The target was the bromodomain of the histone acetyltransferase GCN5 from Debaryomyces hansenii: PKRGPHYNFMVTLLSELTNHPSAWPFSTPVNKEEVGDYYDVIKEPMDLSTMESKLENDKYDSFDQFLYDARLIFNNCRSYNADSTTYFKNATKLEKFMNNKIKDS

The starting binder was a nanobody of 120 residues: QVQLQESGGGLVQPGGSLRLSCAASGFTFSSSNMYWVRQAPEKGLEWVSTIRHNGGNTYYKDSVKGRFTVSRDNAKNTLYLQMNSLKPEDAAQYYCATPSDGTLSTLGYRGQGTQVTVSS

Predicted structure:
Amino acid sequence: PKRGPHYNFMVTLLSELTNHPSAWPFSTPVNKEEVGDYYDVIKEPMDLSTMESKLENDKYDSFDQFLYDARLIFNNCRSYNADSTTYFKNATKLEKFMNNKIKDS
Amino acid sequence: QVQLQESGGGLVQPGGSLRLSCAASGFTFSSSNMYWVRQAPEKGLEWVSTIRHNGGNTYYKDSVKGRFTVSRDNAKNTLYLQMNSLKPEDAAQYYCATPSDGTLSTLGYRGQGTQVTVSS
Repeated sequence: PKRGPHYNFMVTLLSELTNHPSAWPFSTPVNKEEVGDYYDVIKEPMDLSTMESKLENDKYDSFDQFLYDARLIFNNCRSYNADSTTYFKNATKLEKFMNNKIKDS
Repeated sequence: QVQLQESGGGLVQPGGSLRLSCAASGFTFSSSNMYWVRQAPEKGLEWVSTIRHNGGNTYYKDSVKGRFTVSRDNAKNTLYLQMNSLKPEDAAQYYCATPSDGTLSTLGYRGQGTQVTVSS
């Protein structure tokens, strides 16, 4: 079956996000055995590997659904972590990078 | 330099109590989520409790809920764990921890630990 008109852009954008220097905190799901309160605090967890799986399995019907998941990554991080942390700052840097890529397209 | 120093461990009978302390320095304690984790011999690290930076909300592993109380004194840069109704399965090396520049999936900084032994 043919994929939607934004699929190639989403693949490219996700690759660029994943390879960005600020992406390392968001690569895989948070390990509940070490950060045990995380899933009690964060009700809609998301990470880059989960987004990749969803994209590969055609779970994004629109670009807006892709953006919703990407913004979950950034907003969850800033909700869970204090604004002085590297994690918080990385989320903001990566979001700015994403927004610029979208704008330039 | 981030430094964490646990104290207050010891030998206690089942049903007994201990209060652990963690003295912290080298970072902004009041802005940091703080964690208690423990490690029994030949086991991995096990999360025990979190006290969050904003509002001081507390979270506990199910097996300790109702028996352990985490607290913090931001003026003294000190984290506490009150452990009541101790059981043999609580015996472990206890560490206080805080995230570092590492990934969210692992806690980057922890102290040397304090030993809790529960025996009759």

The site combined two stretches of the target, one around Glu34, Val35 and Asp37, the other from Ser79 to Tyr87. The binder's CDR2 gathered around target Asp37, CDR1 hydrogen-bonded to target Tyr80, and CDR3 ran from target Thr86 and Tyr87 to Glu34. Residues are numbered sequentially along each chain, with no antibody scheme. All structures and binding effects described here were computed, and none was measured.

Round 1 made the swap Thr50→Tyr in CDR2, where threonine lay against target Asp37 and hydrogen-bonded to it. Carrying this swap, the binder formed a far weaker predicted interaction than the starting design. No reliable pose emerged, probably because a large ring could not fit where a small hydroxyl side chain had served.

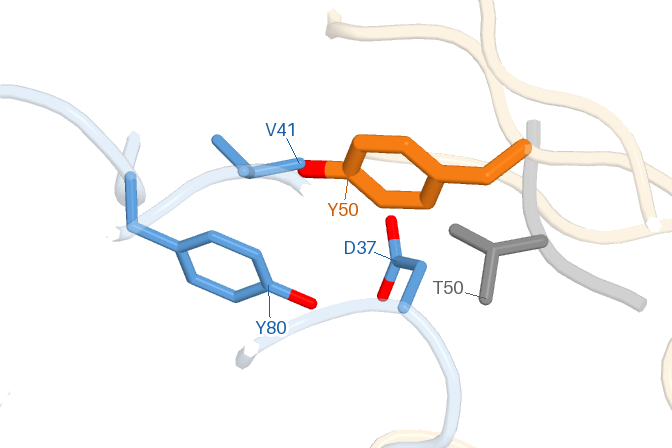
Thr50→Tyr is shown with the old side chain in gray, the new one in orange, and target Asp37, Val41 and Tyr80 in blue. Dashes in these pictures mark polar contacts in a single prediction; the description keeps to bonds found in a majority of the models.

Round 2 tried Leu107→Ile in CDR3, at a residue whose backbone hydrogen-bonded to target Glu34. The variant was expected to roughly equal the starting design in binding, and it was not kept. Isoleucine held no consistent contact, which suggested that the bond mattered little in this setting.

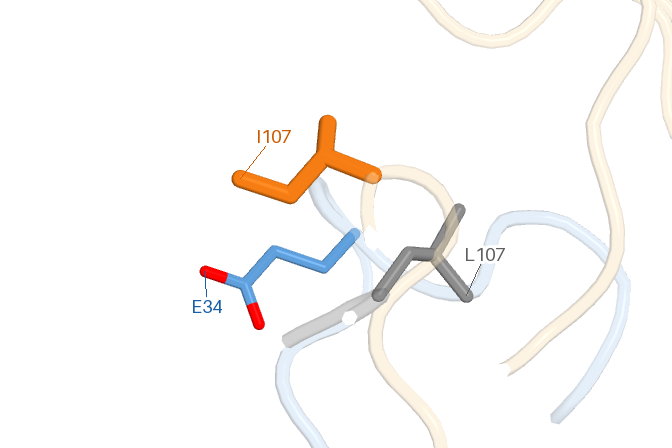
Leu107→Ile is shown beside target Glu34.

Round 3 combined Tyr59→Phe + Gly102→Ile. The tyrosine had rested on target Asp37, Asp40 and Val41, and the glycine backbone had bonded to target Tyr87. The pair left predicted affinity near baseline and was dropped. Phenylalanine kept the same neighbors, so the hydroxyl appeared dispensable. Ile102 only grazed target Trp24 and Tyr87, while binder Ser105 gained a backbone bond to target Asn31 and binder Asp101 lost its bond to target Thr86.

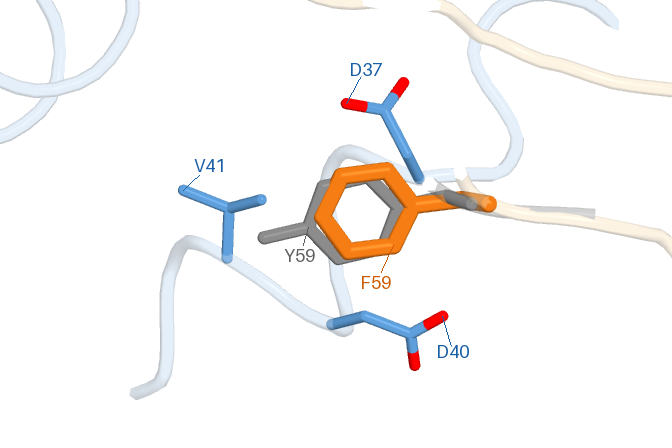
Tyr59→Phe is shown with target Asp37, Asp40 and Val41.

Round 4 brought Asn33→Leu + Ser105→Met. The asparagine had bonded to the backbone of target Tyr80, and the serine had touched target Asn31. With both swaps, the modelled interaction about matched that of the starting design, which stayed in place. Leucine lay against target Tyr80 and methionine against target Val30, but binder Pro99 and Thr106 lost their packing. Gains and losses may have cancelled.

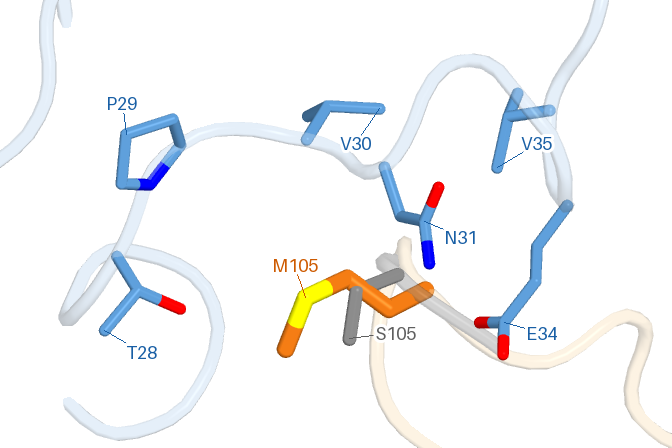
Ser105→Met appears among target Thr28, Pro29, Val30, Asn31, Glu34 and Val35.

Round 5 paired Ser31→Leu + Tyr59→Leu, replacing a serine that skimmed target Ala82 and Ser84 and the ring that covered target Asp37, Asp40 and Val41. Given these swaps, the variant was expected to fall far short of the starting design in binding. It could not be placed with confidence. Loss of the ring was a plausible cause, though the two swaps were not separated.

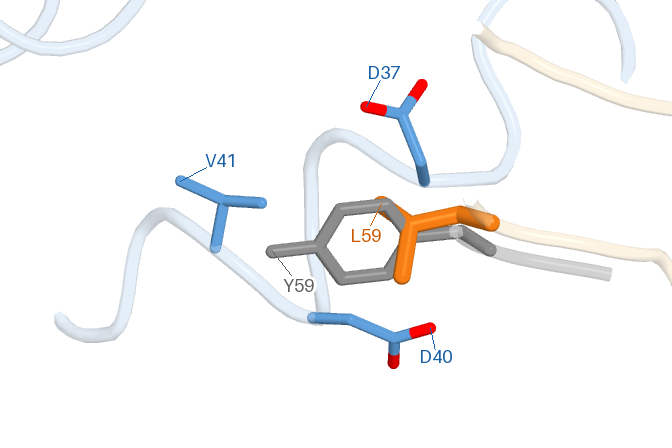
Tyr59→Leu is shown with target Asp37, Asp40 and Val41.

Round 6 changed that same ring alone, with Tyr59→Arg. Relative to the starting design, the swap sharply lowered predicted affinity, and no dependable pose was found. A positive charge might have seemed suited to the target's two aspartates, but of the replacements tried here only phenylalanine was tolerated. The patch apparently favored a flat aromatic face.

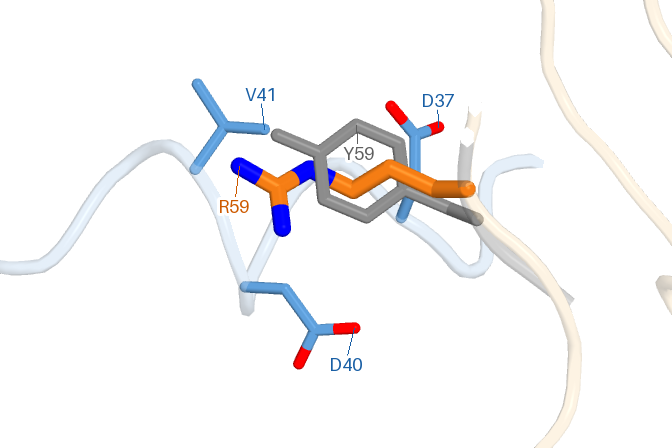
Tyr59→Arg is shown with target Asp37, Asp40 and Val41.

Round 7 introduced Thr106→Pro in CDR3, where threonine leaned on target Glu34. The binder's computed interaction was about as strong as before, and the swap was set aside. Proline touched target Glu34 and Val35, so the loop seemed to accept a stiffer residue without profiting from it.

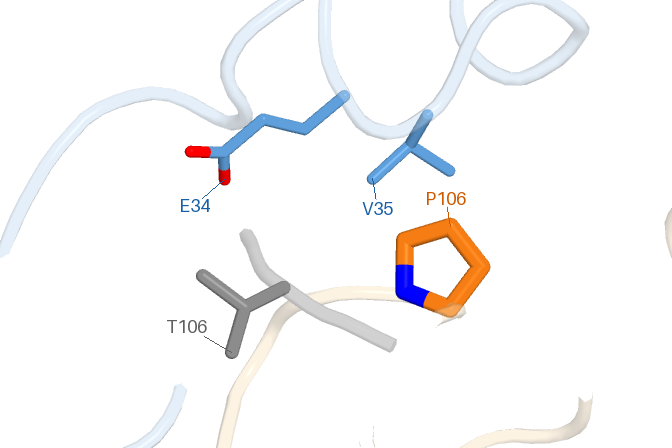
Thr106→Pro is shown with target Glu34 and Val35, the old binder laid onto the new pose.

Round 8 tested Ser105→His at the serine beside target Asn31. The variant was expected to bind about as well as the starting design, which remained the best design so far. Histidine reached target Val30 as well as Asn31, but as with methionine, extra contact along this edge seemed to add little.

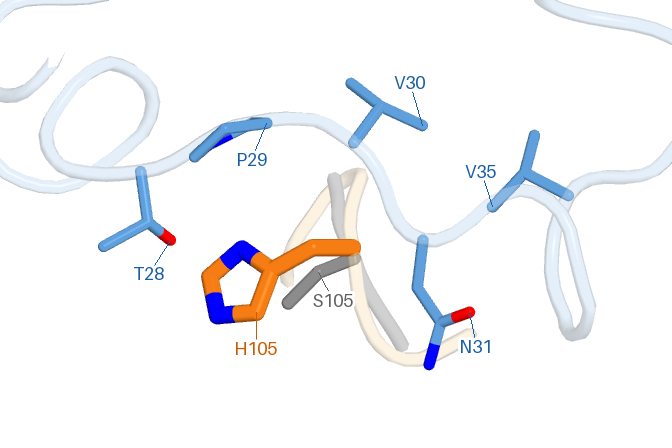
Ser105→His appears among target Thr28, Pro29, Val30, Asn31 and Val35.

Round 9 joined Asp101→Glu + Thr106→Tyr. The aspartate had hydrogen-bonded to target Thr86, and the threonine had touched target Glu34. Against the starting baseline, the pair greatly raised predicted affinity, and both swaps were carried forward. Glutamate kept a bond to target Thr86. Tyr106 settled among target Val30, Val35, Tyr80 and Tyr87 and hydrogen-bonded to target Asn81. Binder Leu104 also gained contact with target Trp24 and Pro25, and the backbone of binder Ser105 bonded to target Tyr87. A ring filling a largely nonpolar pocket with a polar partner for its hydroxyl offered a likely explanation, although this round could not divide the credit.

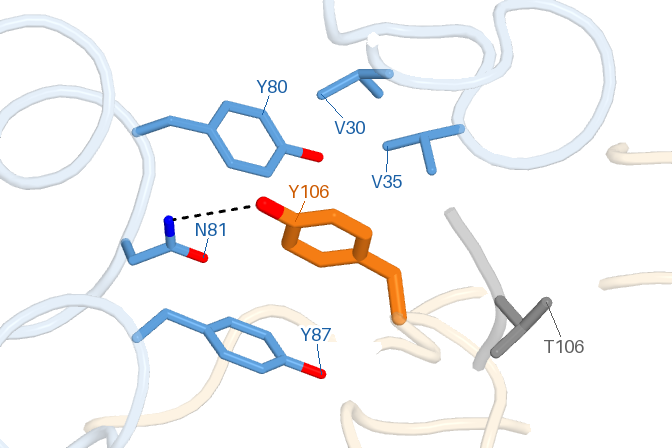
Thr106→Tyr is shown with target Val30, Val35, Tyr80, Asn81 and Tyr87, the old binder laid onto the new pose.

Round 10 made Leu104→Phe, where leucine now lay against target Trp24, Pro25 and Tyr87. Carrying it, the binder formed a much weaker predicted interaction than the best design so far. The pose moved, and phenylalanine met target Val30, Val35, Tyr38, Tyr80, Asn81 and Tyr87. Binder Glu101 gained a salt bridge to target Lys89, but binder Asn33 and Tyr35 lost their bonds to target Tyr80. The new ring probably competed with Tyr106 for one pocket.

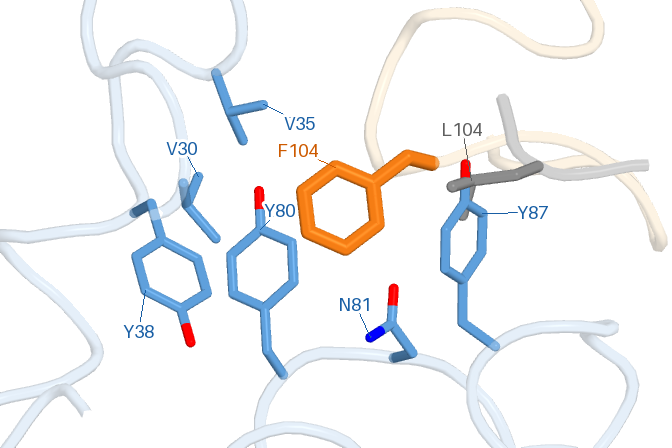
Leu104→Phe is shown with target Val30, Val35, Tyr38, Tyr80, Asn81 and Tyr87, the old binder laid onto the new pose.

Round 11 turned to Ser32→Gln in CDR1, at a serine with no lasting target contact. Given this swap, the variant was expected to surpass the best design so far in binding, and it took that place. Glutamine only brushed target Ala82, Ser84 and Thr85, while the backbones of binder Tyr106 and Leu107 gained bonds to target Glu34. The benefit may have been indirect, since glutamine's own contacts hardly explained it.

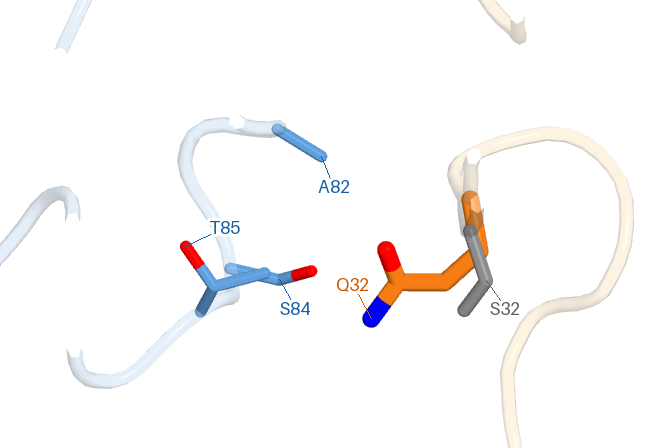
Ser32→Gln is shown with target Ala82, Ser84 and Thr85.

Round 12 combined Asn33→Met + Gly102→Asn. Asn33 had bonded to the backbone of target Tyr80, and Gly102 had lightly touched target Trp24 and Tyr87. The pair lowered predicted affinity far below that of the best design so far. Methionine made only glancing contact, Asn102 bonded to target Thr86, and the binder shifted, losing the bond from its Tyr35 to target Tyr80 and the salt bridge from its Arg52 to target Asp37. Those losses probably outweighed the new contacts. Both positions had tolerated other swaps earlier, and neither could be blamed alone.

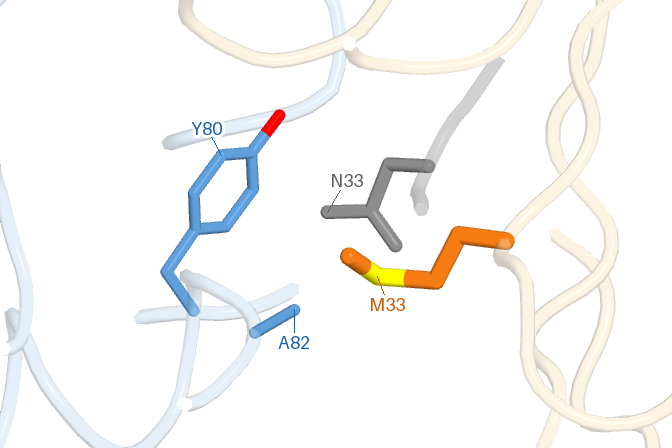
Asn33→Met is shown with target Tyr80 and Ala82.

Round 13 tried Tyr35→Met, at a CDR1 tyrosine that hydrogen-bonded to target Tyr80. With methionine there, the modelled interaction was far weaker than that of the best design so far, and the pose was uncertain. A flexible side chain without a hydroxyl presumably could replace neither the bond nor the ring that positioned it.

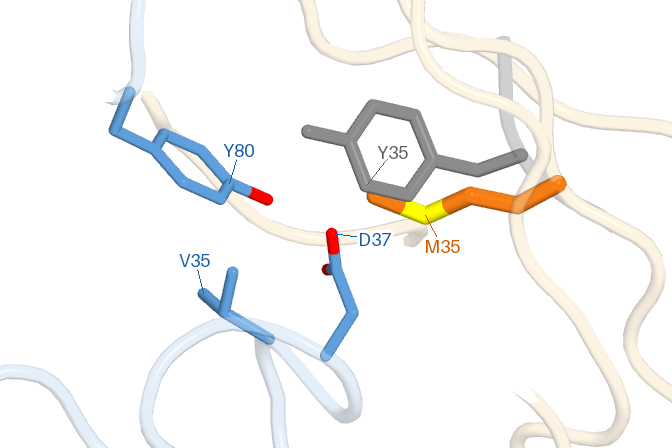
Binder Tyr35→Met is shown with target Val35, Asp37 and Tyr80.

Round 14 made Arg52→Val in CDR2. The arginine had formed a salt bridge with target Asp37, lain against target Val41 and Tyr80, and bonded to the backbone of target Ser79 and Tyr80. The variant was expected to bind far less well than the best design so far. No trustworthy pose remained, probably because short, uncharged valine could not link the two stretches of the site.

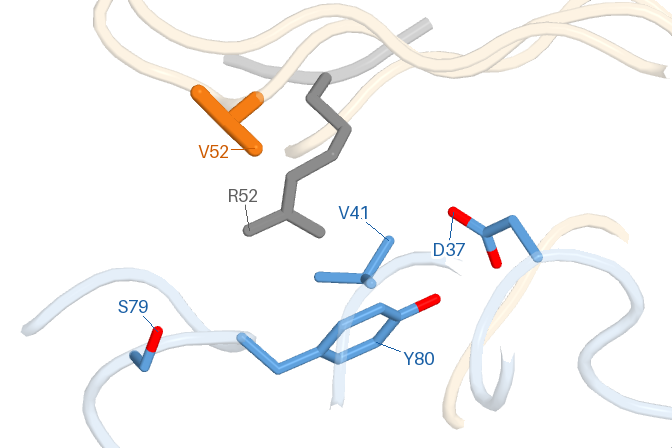
Arg52→Val is shown with target Asp37, Val41, Ser79 and Tyr80.

Round 15 introduced Thr103→Phe at a CDR3 residue that just grazed target Trp24. With the best design so far as baseline, the swap steeply lowered computed affinity. Phenylalanine scarcely reached target Tyr87, but binder Leu104 moved onto target Val30, Val35 and Tyr80. Binder Tyr106 lost its hold on target Glu34 and Tyr80, and binder Arg52 lost its salt bridge. The added bulk seemed to rearrange the loop at the expense of better contacts.

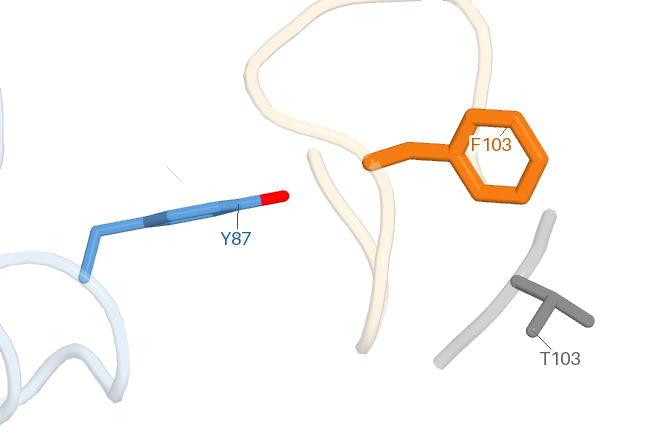
Thr103→Phe is shown with target Tyr87, the old binder laid onto the new pose.

Round 16 paired Arg52→Leu + Tyr106→Gln. The arginine had linked target Asp37 to Ser79 and Tyr80, and the tyrosine had sat among target Val35, Tyr80 and Tyr87, bonding to Asn81 and Glu34. Carrying both swaps, the binder formed a far weaker predicted interaction than the best design so far and had no well-defined pose. Losing the arginine could have sufficed, as round 14 suggested, so the cost of glutamine remained unknown.

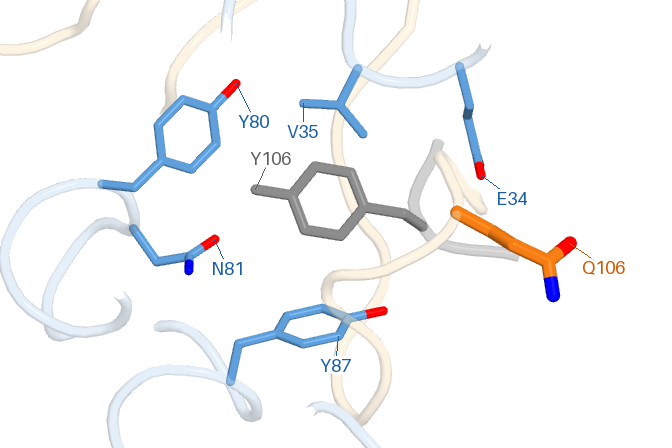
Tyr106→Gln is shown with target Glu34, Val35, Tyr80, Asn81 and Tyr87, the variant laid onto the earlier design's pose.

Round 17 made Glu101→Asp, restoring the original residue where glutamate by now made only faint contact with target Thr86. The variant was expected to surpass the best design so far in binding, and it was kept. Asp101 bonded through its backbone to target Thr86, perhaps because the shorter side chain let the loop sit more comfortably. This pointed to Tyr106 as the likelier source of the gain in round 9.

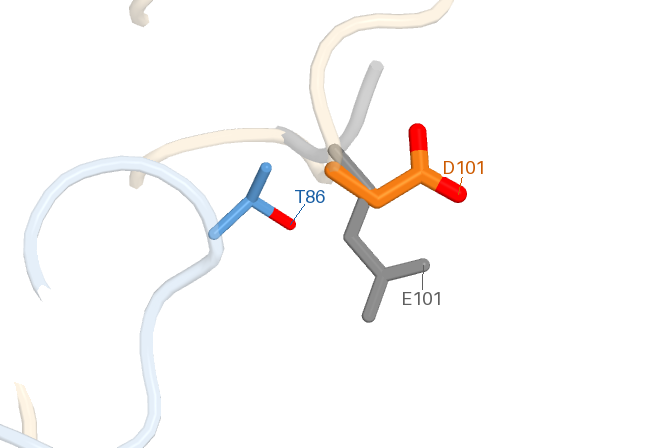
Glu101→Asp is shown beside target Thr86.

The best design overall carried Ser32→Gln + Thr106→Tyr, had a confidently modelled interface, and was predicted to bind far better than the start: QVQLQESGGGLVQPGGSLRLSCAASGFTFSSQNMYWVRQAPEKGLEWVSTIRHNGGNTYYKDSVKGRFTVSRDNAKNTLYLQMNSLKPEDAAQYYCATPSDGTLSYLGYRGQGTQVTVSS

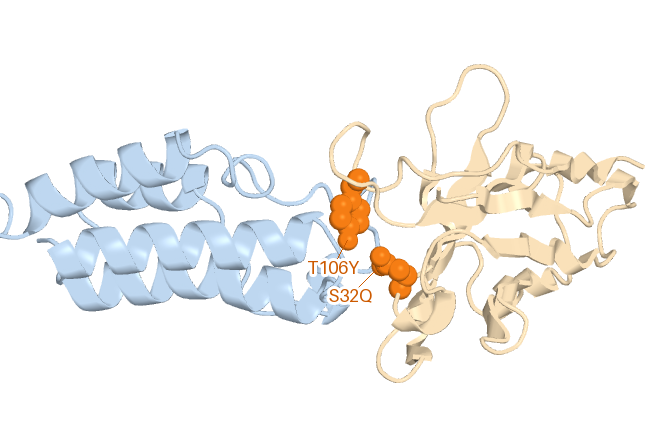
The whole final complex is shown with the target in pale blue, the binder in pale orange, and the side chains that differ from the start as orange spheres.

The predictions favored a binder anchored in two places. Around target Asp37 and Tyr80, they favored arginine at binder position 52 to span the site, small polar threonine at 50, an aromatic ring at 59 and a hydrogen-bonding tyrosine at 35, with binder Asn33, Trp47 and His53 adding contacts. In the pocket lined by target Val35, Tyr80, Asn81 and Tyr87, they favored designs with tyrosine at binder position 106, offering both a ring and a hydroxyl. At the margins, glutamine was preferred to serine at binder position 32 and aspartate to glutamate at 101, while the swaps at 105 and 107 made little difference. The changes to avoid were a bulky ring at binder position 50, 103 or 104, a nonaromatic residue at 35 or 59, and anything that removed Arg52 or drew it away from target Asp37.